Target, an antitoxin Xre/MbcA/ParS-like toxin-binding domain-containing protein from Subtercola boreus: MLTLPVSDPAVMGQVGALLRRRRAVKEYAAALSRARDVVSPAAAAAAQARENLIRVVRDEFGLHTSTQVATLMGSRSPGRSLASGLRTAGRLLFIRRLNAYQYPGFQFDGSGRIRPVIAPLIRLAKERGWDVEDAGLWLLSGTRYLHGDRPVDHLDNPEVVLEAAGEAWAQKW
Starting binder, a nanobody, numbered sequentially along the chain: EVQLVESGGGLVQAGESLRLSCAASGSNIGFNFVGWYRQPPGKQREGVAAIFGFFGLVYAESVKGRFAISKANAKNTVYLQMNSLRPEDTAVYYCKVGEGGRDYWGQGTQVTVSS

The predicted pose of the binder on its target:
């Protein structure tokens, strides 16, 4: 687990601070090129691909803080414990940013409820060896199991999304 | 059709390093499963390292701490960094990309580690 930003601002070997911001993604790639004896070109390319997907989530659906999740879900005293509890229980998708968690907006319906597909999707990811963040970002990718559609555009149809994920994540080591 | 081409194998002395590459064409590796397998002389093919998604890393016990798998999606390429090589690492190394229930294999690259 990464340390909180307040408690460990000196964890400067992590590129996470640069990854929190849209502008930082471009400067992150440039900084990694200049620091080539620290990070390989393959690691830099993988980090950039992941950041592009996170940017799509933010721009299209929003990324919520823990307190924003509590407000969205109707809490009268919005704090961080509601989102954190749901996350640790396997009930919310999340993106880990430096020293905070952000929660993709697509997983909530118009009433502020978590879509029924989310918890089963997280459980399936864990059963198949997938990181939960990767599972959430996968929803942005067109898949042949939905005729090229993105799973994120079908979240109101849990059976379809879970079947597509089950096919896409079928590999065994 | 997906095609995989391994490179980077060769003859090295024990304790040295090699980096294997697997260039994919015909499909983006994206979130697809990627893995390295090896077949030692006279033995069955065995798993070495794999990635599920972007960061779901798995390693065979015999290579943990010495080998590192990675993928560069922008280059559509999978890598295996092999450090502290031992004679028992001698094998033909194969790259695999899994697309759903379909497996695609490279032709293999020979790695030979001498004493």
């Amino acid at each position: 687990m990464l340390t909180l930003p307040v408690s460990d601002p000196a964890v400067m070997g992590q590129v996470g601070a640069l990854l929190r911001r849209r502008r930082a993604v471009k400067e992150y790639a440039a900084a990694l090129s200049r620091a080539r004896d620290v990070v390989s070109p393959a690691a830099a390319a993988a980090a950039q691909a992941r950041e592009n997907l996170i940017r799509v989530v933010r721009d299209e659906f929003g990324l919520h803080t823990s307190t924003q999740v509590a407000t969205l879900m109707g809490s009268r005293s919005p704090g961080r414990s509601l989102a954190s509890g749901l996350r640790t229980a396997g009930r919310l998708l999340f993106i880990r940013r430096l020293n905070a968690y952000q929660y993709p907006g697509f997983q909530f319906d118009g009433s502020g409820r978590i879509r029924p597909v989310i918890a089963p999707l997280i459980r399936l990811a864990k059963e198949r060896g997938w990181d939960v963040e990767d599972a959430g970002l996968w929803l942005l990718s067109g898949t042949r199991y939905l005729h090229g559609d993105r799973p994120v555009d079908h979240l109101d149809n849990p059976e379809v999304v879970l079947e597509a994920a089950g096919e896409a994540w079928a590999q065994k080591w | 059709e997906v095609q995989l081409v391994e490179s980077g194998g060769g003859l090295v002395q024990a304790g040295e390093s090699l980096r294997l590459s697997c260039a994919a064409s015909g499909s983006n590796i994206g979130f697809n499963f990627v893995g390295w397998y090896r077949q030692p002389p006279g033995k069955q093919r065995e798993g070495v390292a794999a990635i599920f998604g972007f960061f779901g890393l798995v390693y065979a016990e015999s290579v943990k701490g010495r080998f590192a798998i990675s993928k560069a999606n922008a280059k559509n390429t999978v890598y295996l960094q092999m450090n502290s090589l031992r004679p028992e690492d001698t094998a033909v190394y194969y790259c695999k990309v899994g697309e759903g229930g379909r497996d695609y294999w490279g032709q293999g690259t020979q790695v030979t580690v001498s004493s």

Every structure and every effect on binding described here is computed, inferred from how confidently a structure prediction model places the two proteins together; nothing has been measured.

The first mutant carries a single substitution in CDR2, Val58Ile, and it is predicted to weaken binding sharply. In the starting design, Val58 lies against the target's Trp173. With isoleucine there, the model no longer settles on a reliable placement, so the new contacts cannot be read. Isoleucine is only one carbon larger than valine and just as nonpolar, so the known contacts do not explain so large a drop. The starting design remains the current lead.

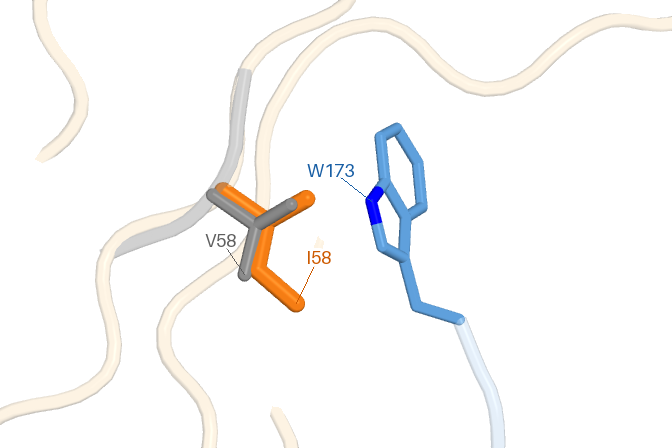
Close-up of Val58Ile laid onto the earlier design's pose, with the old side chain in gray, the new one in orange and the target's Trp173 in blue. Dashes in these pictures mark polar contacts in a single prediction; a bond that most other predictions lack is treated as absent in the text.

The next mutant changes CDR3, with Gly101Arg, and is predicted to strengthen binding greatly. Gly101 sits near the target's Tyr145, Glu167 and Gln171 but makes little of them. Arg101 forms a salt bridge with the target's Glu167 and rests against its Ala170. The neighboring binder residue Arg102 loses its backbone hydrogen bond to the target's Gln171, a cost that is apparently outweighed. The likely reason for the gain is charge: a positive side chain now meets a negative one. Gly101Arg is carried forward, and the mutant becomes the current lead.

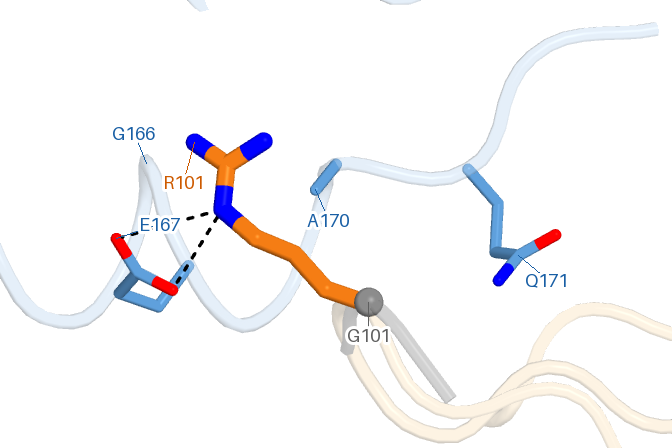
Close-up of Gly101Arg with the target's Gly166, Glu167, Ala170 and Gln171.

Phe31Trp/Phe33Ile/Phe52Gln/Gly100Arg, built on that lead, is predicted to weaken binding sharply. In the lead, Phe31 touches a broad patch of the target: Leu53, Trp130, Asp134, Leu137, Trp138 and Ser141. Phe33 meets the target's Gln171 and Trp173, Phe52 meets its Gly129, Trp130 and Trp173, and Gly100 offers a backbone hydrogen bond to its Gln171. The mutant has no dependable modelled placement. Losing two aromatic side chains beside the target's tryptophans may contribute, but four simultaneous changes cannot be separated. The lead stands.

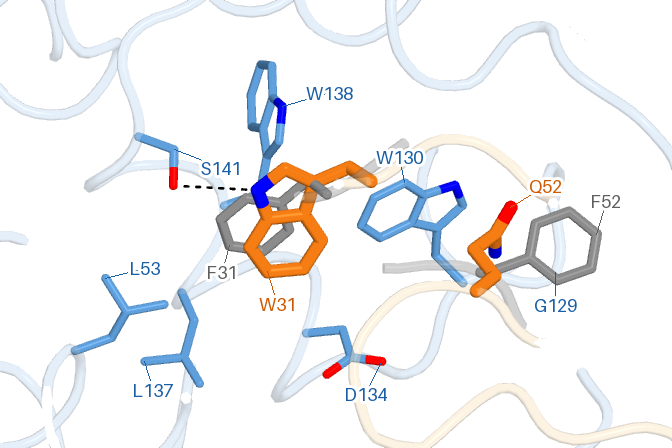
Close-up of Phe31Trp and Phe52Gln with the target's Leu53, Gly129, Trp130, Asp134, Leu137, Trp138 and Ser141.

Phe52Arg/Phe54Tyr/Lys96Glu/Glu99Asp spans CDR2 and CDR3, and this mutant too is predicted to weaken binding sharply. Before the change, Phe54 touches the target's Ala49, Arg50 and Leu53 and makes a backbone hydrogen bond to Asp134. Lys96 hydrogen-bonds to the target's Gln171, and Glu99 forms a salt bridge with its Arg144. Afterward, the model finds no trustworthy pose. Glu99Asp keeps the negative charge but shortens its reach, which may strain that salt bridge; the blame still cannot be assigned. The current lead is unchanged.

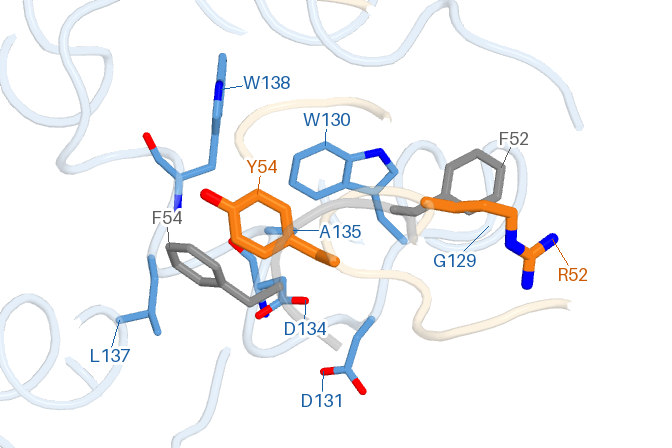
Close-up of Phe54Tyr and Phe52Arg laid onto the earlier design's pose, with the target's Gly129, Trp130, Asp131, Asp134, Ala135, Leu137 and Trp138.

Phe54Leu, made alone, is predicted to weaken binding, plainly though not drastically. Leu54 keeps the backbone hydrogen bond to the target's Asp134, but its side chain leaves Ala49, Arg50 and Leu53 for Asp134, Leu137 and Trp138. The whole pose shifts. Binder Asn32 gains a hydrogen bond to the backbone of the target's Ala168, and Phe55 reaches its Ala49, while Phe31 lets go of Leu53, Trp130 and Asp134. A plausible reading is that the gains do not repay the lost aromatic contacts of Phe31. Phe54 stays in the lead.

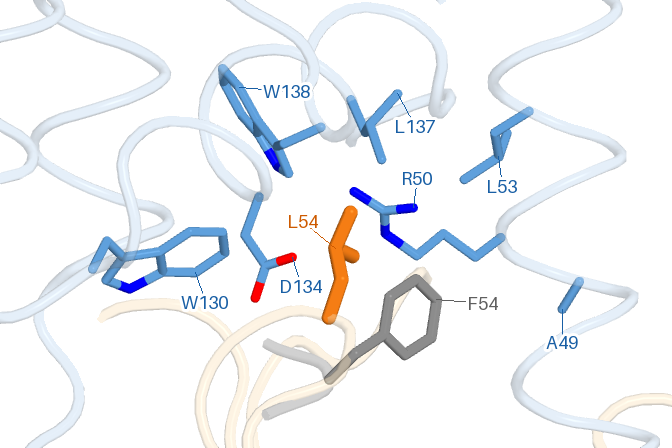
Close-up of Phe54Leu with the target's Ala49, Arg50, Leu53, Trp130, Asp134, Leu137 and Trp138.

With Phe31Ile/Phe33Asn/Ala50Leu/Arg102Gln, binding is again predicted to weaken sharply. Phe31 and Phe33 hold the aromatic contacts already described, Ala50 sits against the target's Trp173, and Arg102 lies near the target's Arg144, where two positive charges would repel. Removing Arg102's charge might therefore look helpful, yet the combined mutant has no convincing pose. Replacing aromatic Phe33 with polar asparagine beside Trp173 is one possible cause among several. None of the four is kept.

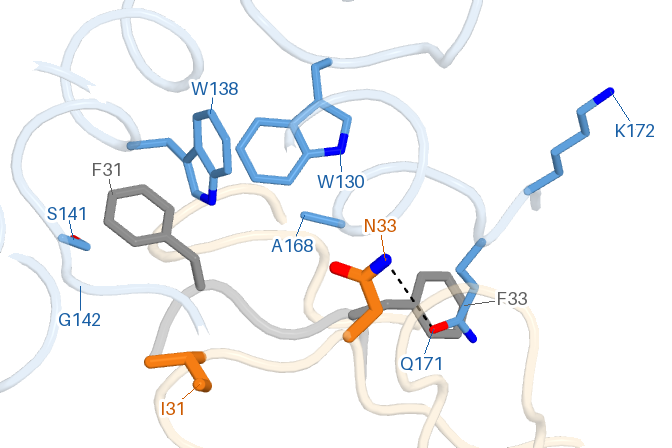
Close-up of Phe31Ile and Phe33Asn with the target's Trp130, Trp138, Ser141, Gly142, Ala168, Gln171 and Lys172.

Gly98Lys/Gly100Leu/Arg101Gln/Arg102Ile rewrites much of CDR3, and the prediction is a sharp weakening of binding. Gly98 has only slight contact with the target's Gln171, Gly100 hydrogen-bonds to that residue through its backbone, and Arg101 holds the salt bridge with Glu167. The model cannot place the mutant reliably. Glutamine has no charge with which to replace that salt bridge, a likely part of the loss, though the other three substitutions may matter as much. The lead keeps its CDR3.

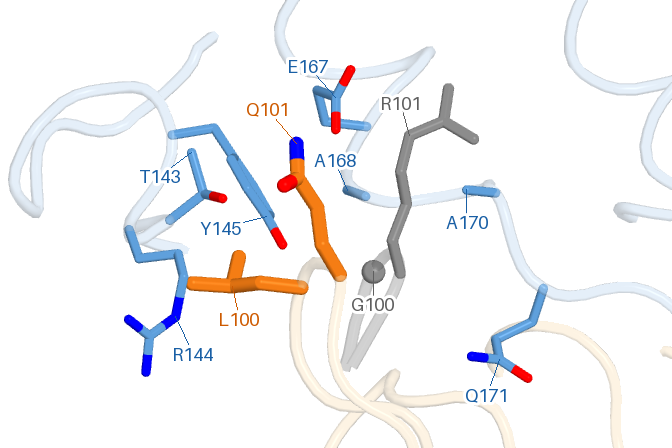
Close-up of Gly100Leu and Arg101Gln laid onto the earlier design's pose, with the target's Thr143, Arg144, Tyr145, Glu167, Ala168, Ala170 and Gln171.

Phe52Lys isolates one CDR2 position, and it is predicted to weaken binding sharply. Phe52 touches the target's Gly129, Trp130 and Trp173; Lys52 retains only Trp130. Here the inference is simple: a flexible, charged chain replaces an aromatic ring among aromatic neighbors and gains no new partner in return. Phe52 remains.

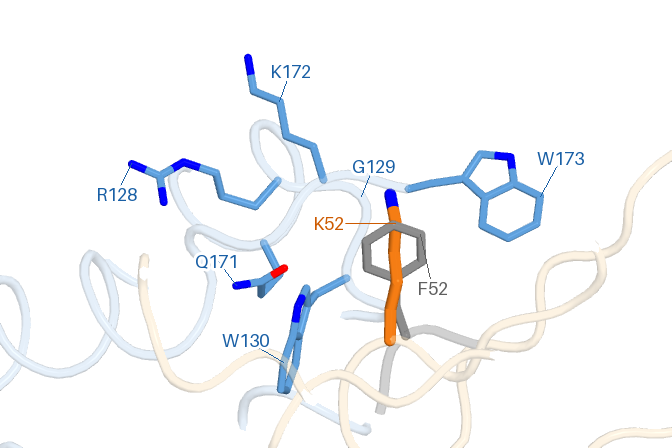
Close-up of Phe52Lys with the target's Arg128, Gly129, Trp130, Gln171, Lys172 and Trp173.

Gly30Ala, in CDR1, adds a single methyl group and is predicted to weaken binding sharply. Neither residue has a lasting contact with the target, so any effect must be indirect. Elsewhere, Phe54 reaches the target's Asp134 and Arg102 regains its backbone hydrogen bond to Gln171, but Phe31 loses Asp134 and Phe52 loses Gly129 and Trp130. Those losses are consistent with the result without fully explaining its size. Gly30 is retained.

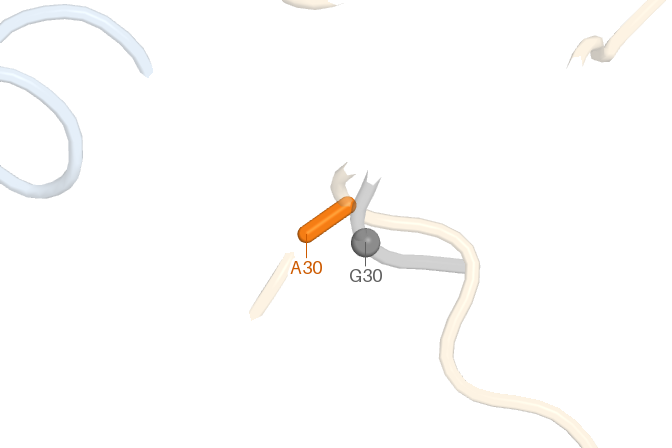
Close-up of Gly30Ala, where no target residue is close enough to be drawn.

Phe52Lys/Phe54Leu/Leu57Thr/Val58Ile combines four CDR2 substitutions, and the mutant is predicted to strengthen binding, a plain gain. Lys52 still touches the target's Trp130, and its side chain now hydrogen-bonds to the backbone of Arg128 and Gln171. Leu54 keeps its backbone hydrogen bond to Asp134 but gives up the other contacts of Phe54. Position 57 touches nothing on the target before or after, and Ile58 still meets Trp173. Arg102 regains its backbone hydrogen bond to Gln171, while Phe31 loses Asp134. Lysine's new polar contacts may help, but the credit belongs to the set: three of these substitutions fare badly when made singly, in earlier backgrounds. All four join Gly101Arg in the current lead.

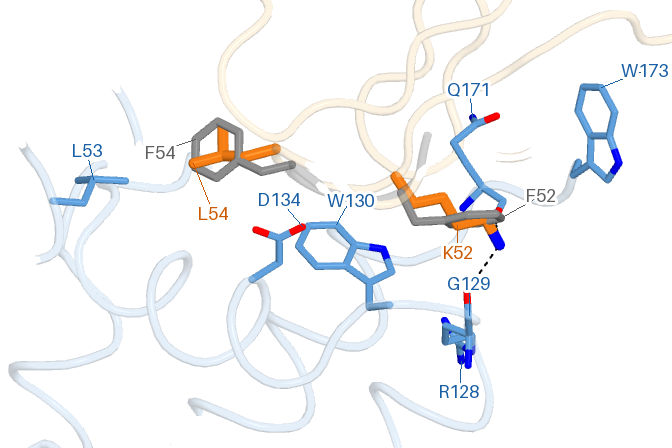
Close-up of Phe52Lys and Phe54Leu with the target's Leu53, Arg128, Gly129, Trp130, Asp134, Gln171 and Trp173.

Phe31Trp/Lys52Arg/Leu54Phe/Phe55Tyr makes conservative swaps on the new lead, and is predicted to weaken binding sharply. Trp31 keeps every contact of Phe31 and adds the target's Asp134 and a hydrogen bond to Ser141. Phe54 recovers Ala49, Arg50 and Leu53. On the debit side, Arg52 loses the hydrogen bond to the backbone of Gln171, and Tyr55 loses Tyr28 and Ala46. This contact list does not account for so large a drop. The lead is untouched.

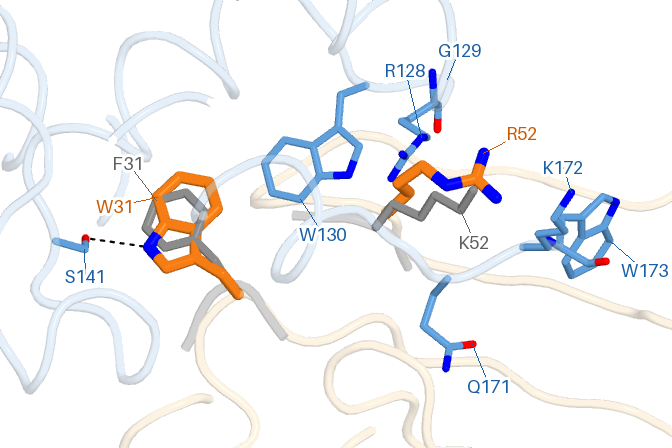
Close-up of Phe31Trp and Lys52Arg with the target's Arg128, Gly129, Trp130, Ser141, Gln171, Lys172 and Trp173.

Gly53Lys is a lone CDR2 substitution, and it is predicted to weaken binding sharply. Gly53 lies close to the target's Trp130 and Asp134 with only marginal contact. Lysine's positive charge could in principle suit Asp134, yet the model loses its confident placement. Size is the likelier issue: a long side chain enters a spot where there was none. Glycine stays.

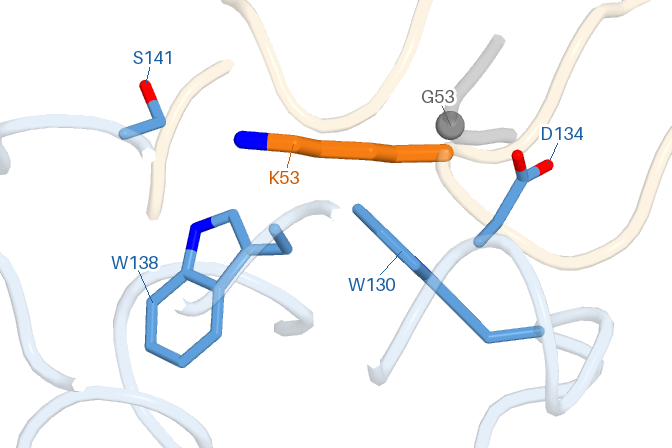
Close-up of Gly53Lys laid onto the earlier design's pose, with the target's Trp130, Asp134, Trp138 and Ser141.

Lys52Tyr returns an aromatic ring to position 52, and it is predicted to weaken binding sharply. Tyr52 keeps the side-chain hydrogen bonds to the backbone of the target's Arg128 and Gln171 and touches more of the surface around them. Leu54 also gains Asp134, Leu137 and Trp138. Phe31, however, loses Leu53, Trp130 and Leu137. That disruption may be the cost, although local contacts alone would not predict it. Lys52 is kept.

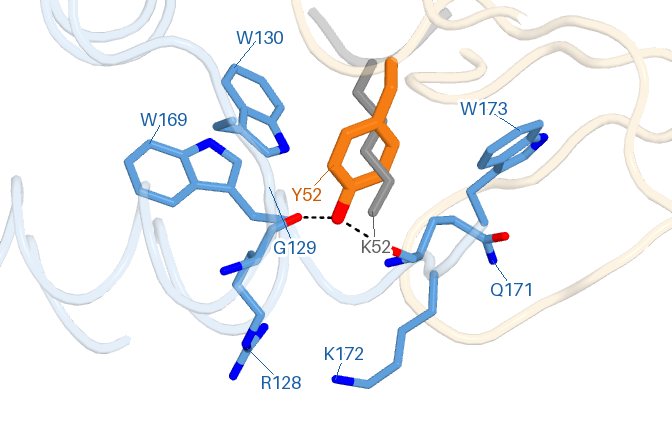
Close-up of Lys52Tyr with the target's Arg128, Gly129, Trp130, Trp169, Gln171, Lys172 and Trp173.

Phe55Leu/Glu99Thr/Gly100Arg/Arg101Thr is predicted to weaken binding sharply. Phe55 touches the target's Tyr28, Ala46 and Arg50 and makes a backbone hydrogen bond to Asp134. Glu99 and Arg101 hold salt bridges with Arg144 and Glu167. Threonine is uncharged, so neither salt bridge can survive, a probable contributor to the missing reliable pose. The individual shares remain unknown, and the lead does not change.

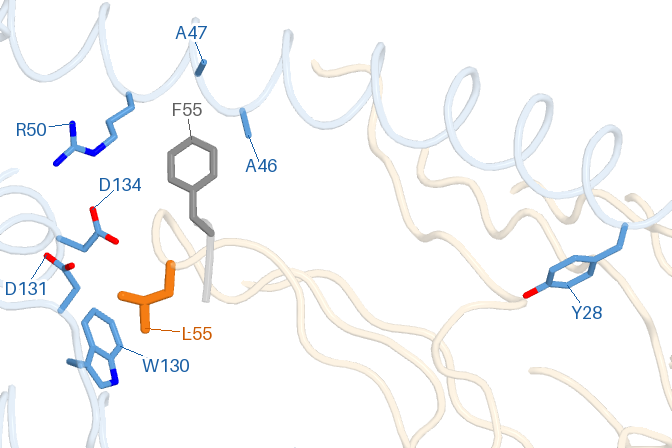
Close-up of Phe55Leu with the target's Tyr28, Ala46, Ala47, Arg50, Trp130, Asp131 and Asp134.

Leu54Gly strips position 54 of its side chain, and it is predicted to leave binding about the same. The backbone hydrogen bond from residue 54 to the target's Asp134 disappears, as does the one from Phe55; Phe55 also trades Ala46 for Leu53. Since Leu54's side chain has no lasting target contact in the lead, its removal plausibly costs little, though the contacts do not show what offsets the lost hydrogen bonds. With no gain, leucine stays.

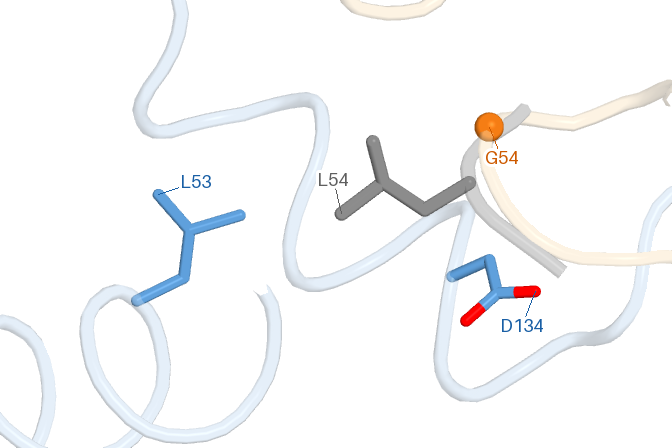
Close-up of Leu54Gly with the target's Leu53 and Asp134.

Ala50Pro/Lys52Ile/Leu54Lys/Phe55Leu is predicted to weaken binding sharply, again without a pose that can be trusted. Ala50 had rested on the target's Trp173, and Lys52 had hydrogen-bonded to the backbone of Arg128 and Gln171. Isoleucine's nonpolar side chain cannot make such hydrogen bonds, which may explain part of the loss, but the four changes are not separable. The current lead holds.

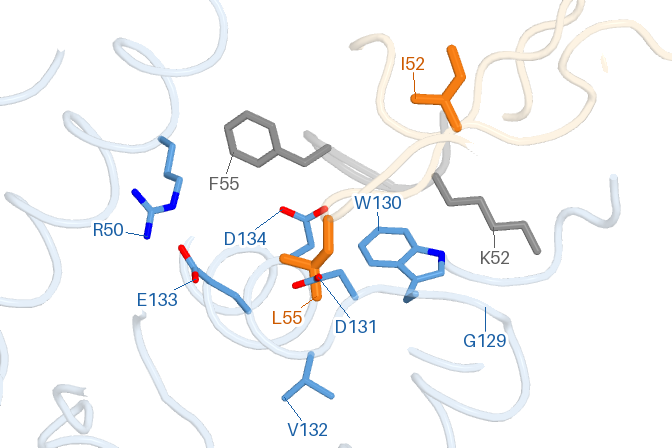
Close-up of Phe55Leu and Lys52Ile laid onto the earlier design's pose, with the target's Arg50, Gly129, Trp130, Asp131, Val132, Glu133 and Asp134.

The best design overall is therefore the starting nanobody with Phe52Lys/Phe54Leu/Leu57Thr/Val58Ile/Gly101Arg, predicted to bind far more strongly than the start, with moderate confidence in its interface: EVQLVESGGGLVQAGESLRLSCAASGSNIGFNFVGWYRQPPGKQREGVAAIKGLFGTIYAESVKGRFAISKANAKNTVYLQMNSLRPEDTAVYYCKVGEGRRDYWGQGTQVTVSS

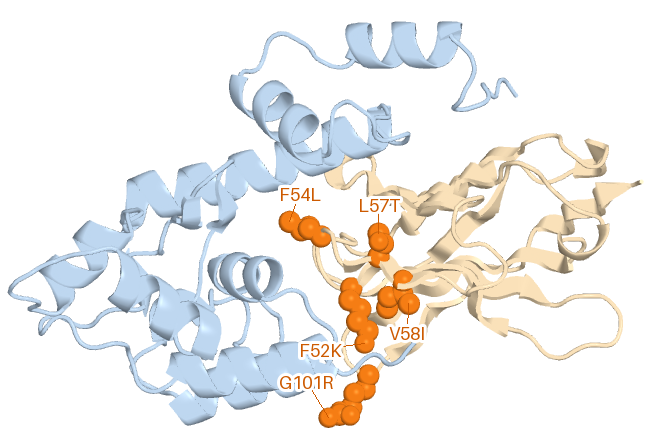
The whole final complex, with the target in pale blue, the binder in pale orange and the side chains that differ from the start as orange spheres.

What does this target want from a binder? The predictions favor aromatic side chains at 31 and 33, facing the target's tryptophan-rich surface, and at 55, near its Tyr28 and Arg50. Replacements there fail only in combinations, so these preferences are provisional; even aromatic swaps at 31 and 55 appear in losing sets.

The clearest single lesson is at 101, where arginine pairs with the target's Glu167. Glu99 complements Arg144 in the same way, and Lys96 and Asp103 hydrogen-bond to Gln171, as do the backbones of Gly100 and Arg102. Keeping this CDR3 network is the cautious choice, although its losing variants always came in groups.

Position 52 depends on its surroundings: lysine is favored only alongside the other CDR2 changes, and tyrosine fails once lysine is in place. Isoleucine at 58 likewise fails alone but is accepted in the set. Position 54 is forgiving in the final design, where even glycine is tolerated. Small residues are favored at 30 and 53, where single substitutions by alanine and lysine, respectively, are costly, and perhaps at 50, beside Trp173.

Avoid bulk at Gly53, avoid giving up the charges at 99 and 101, and do not assume that a substitution keeps its effect when its neighbors change. Nor does a longer contact list guarantee a better prediction.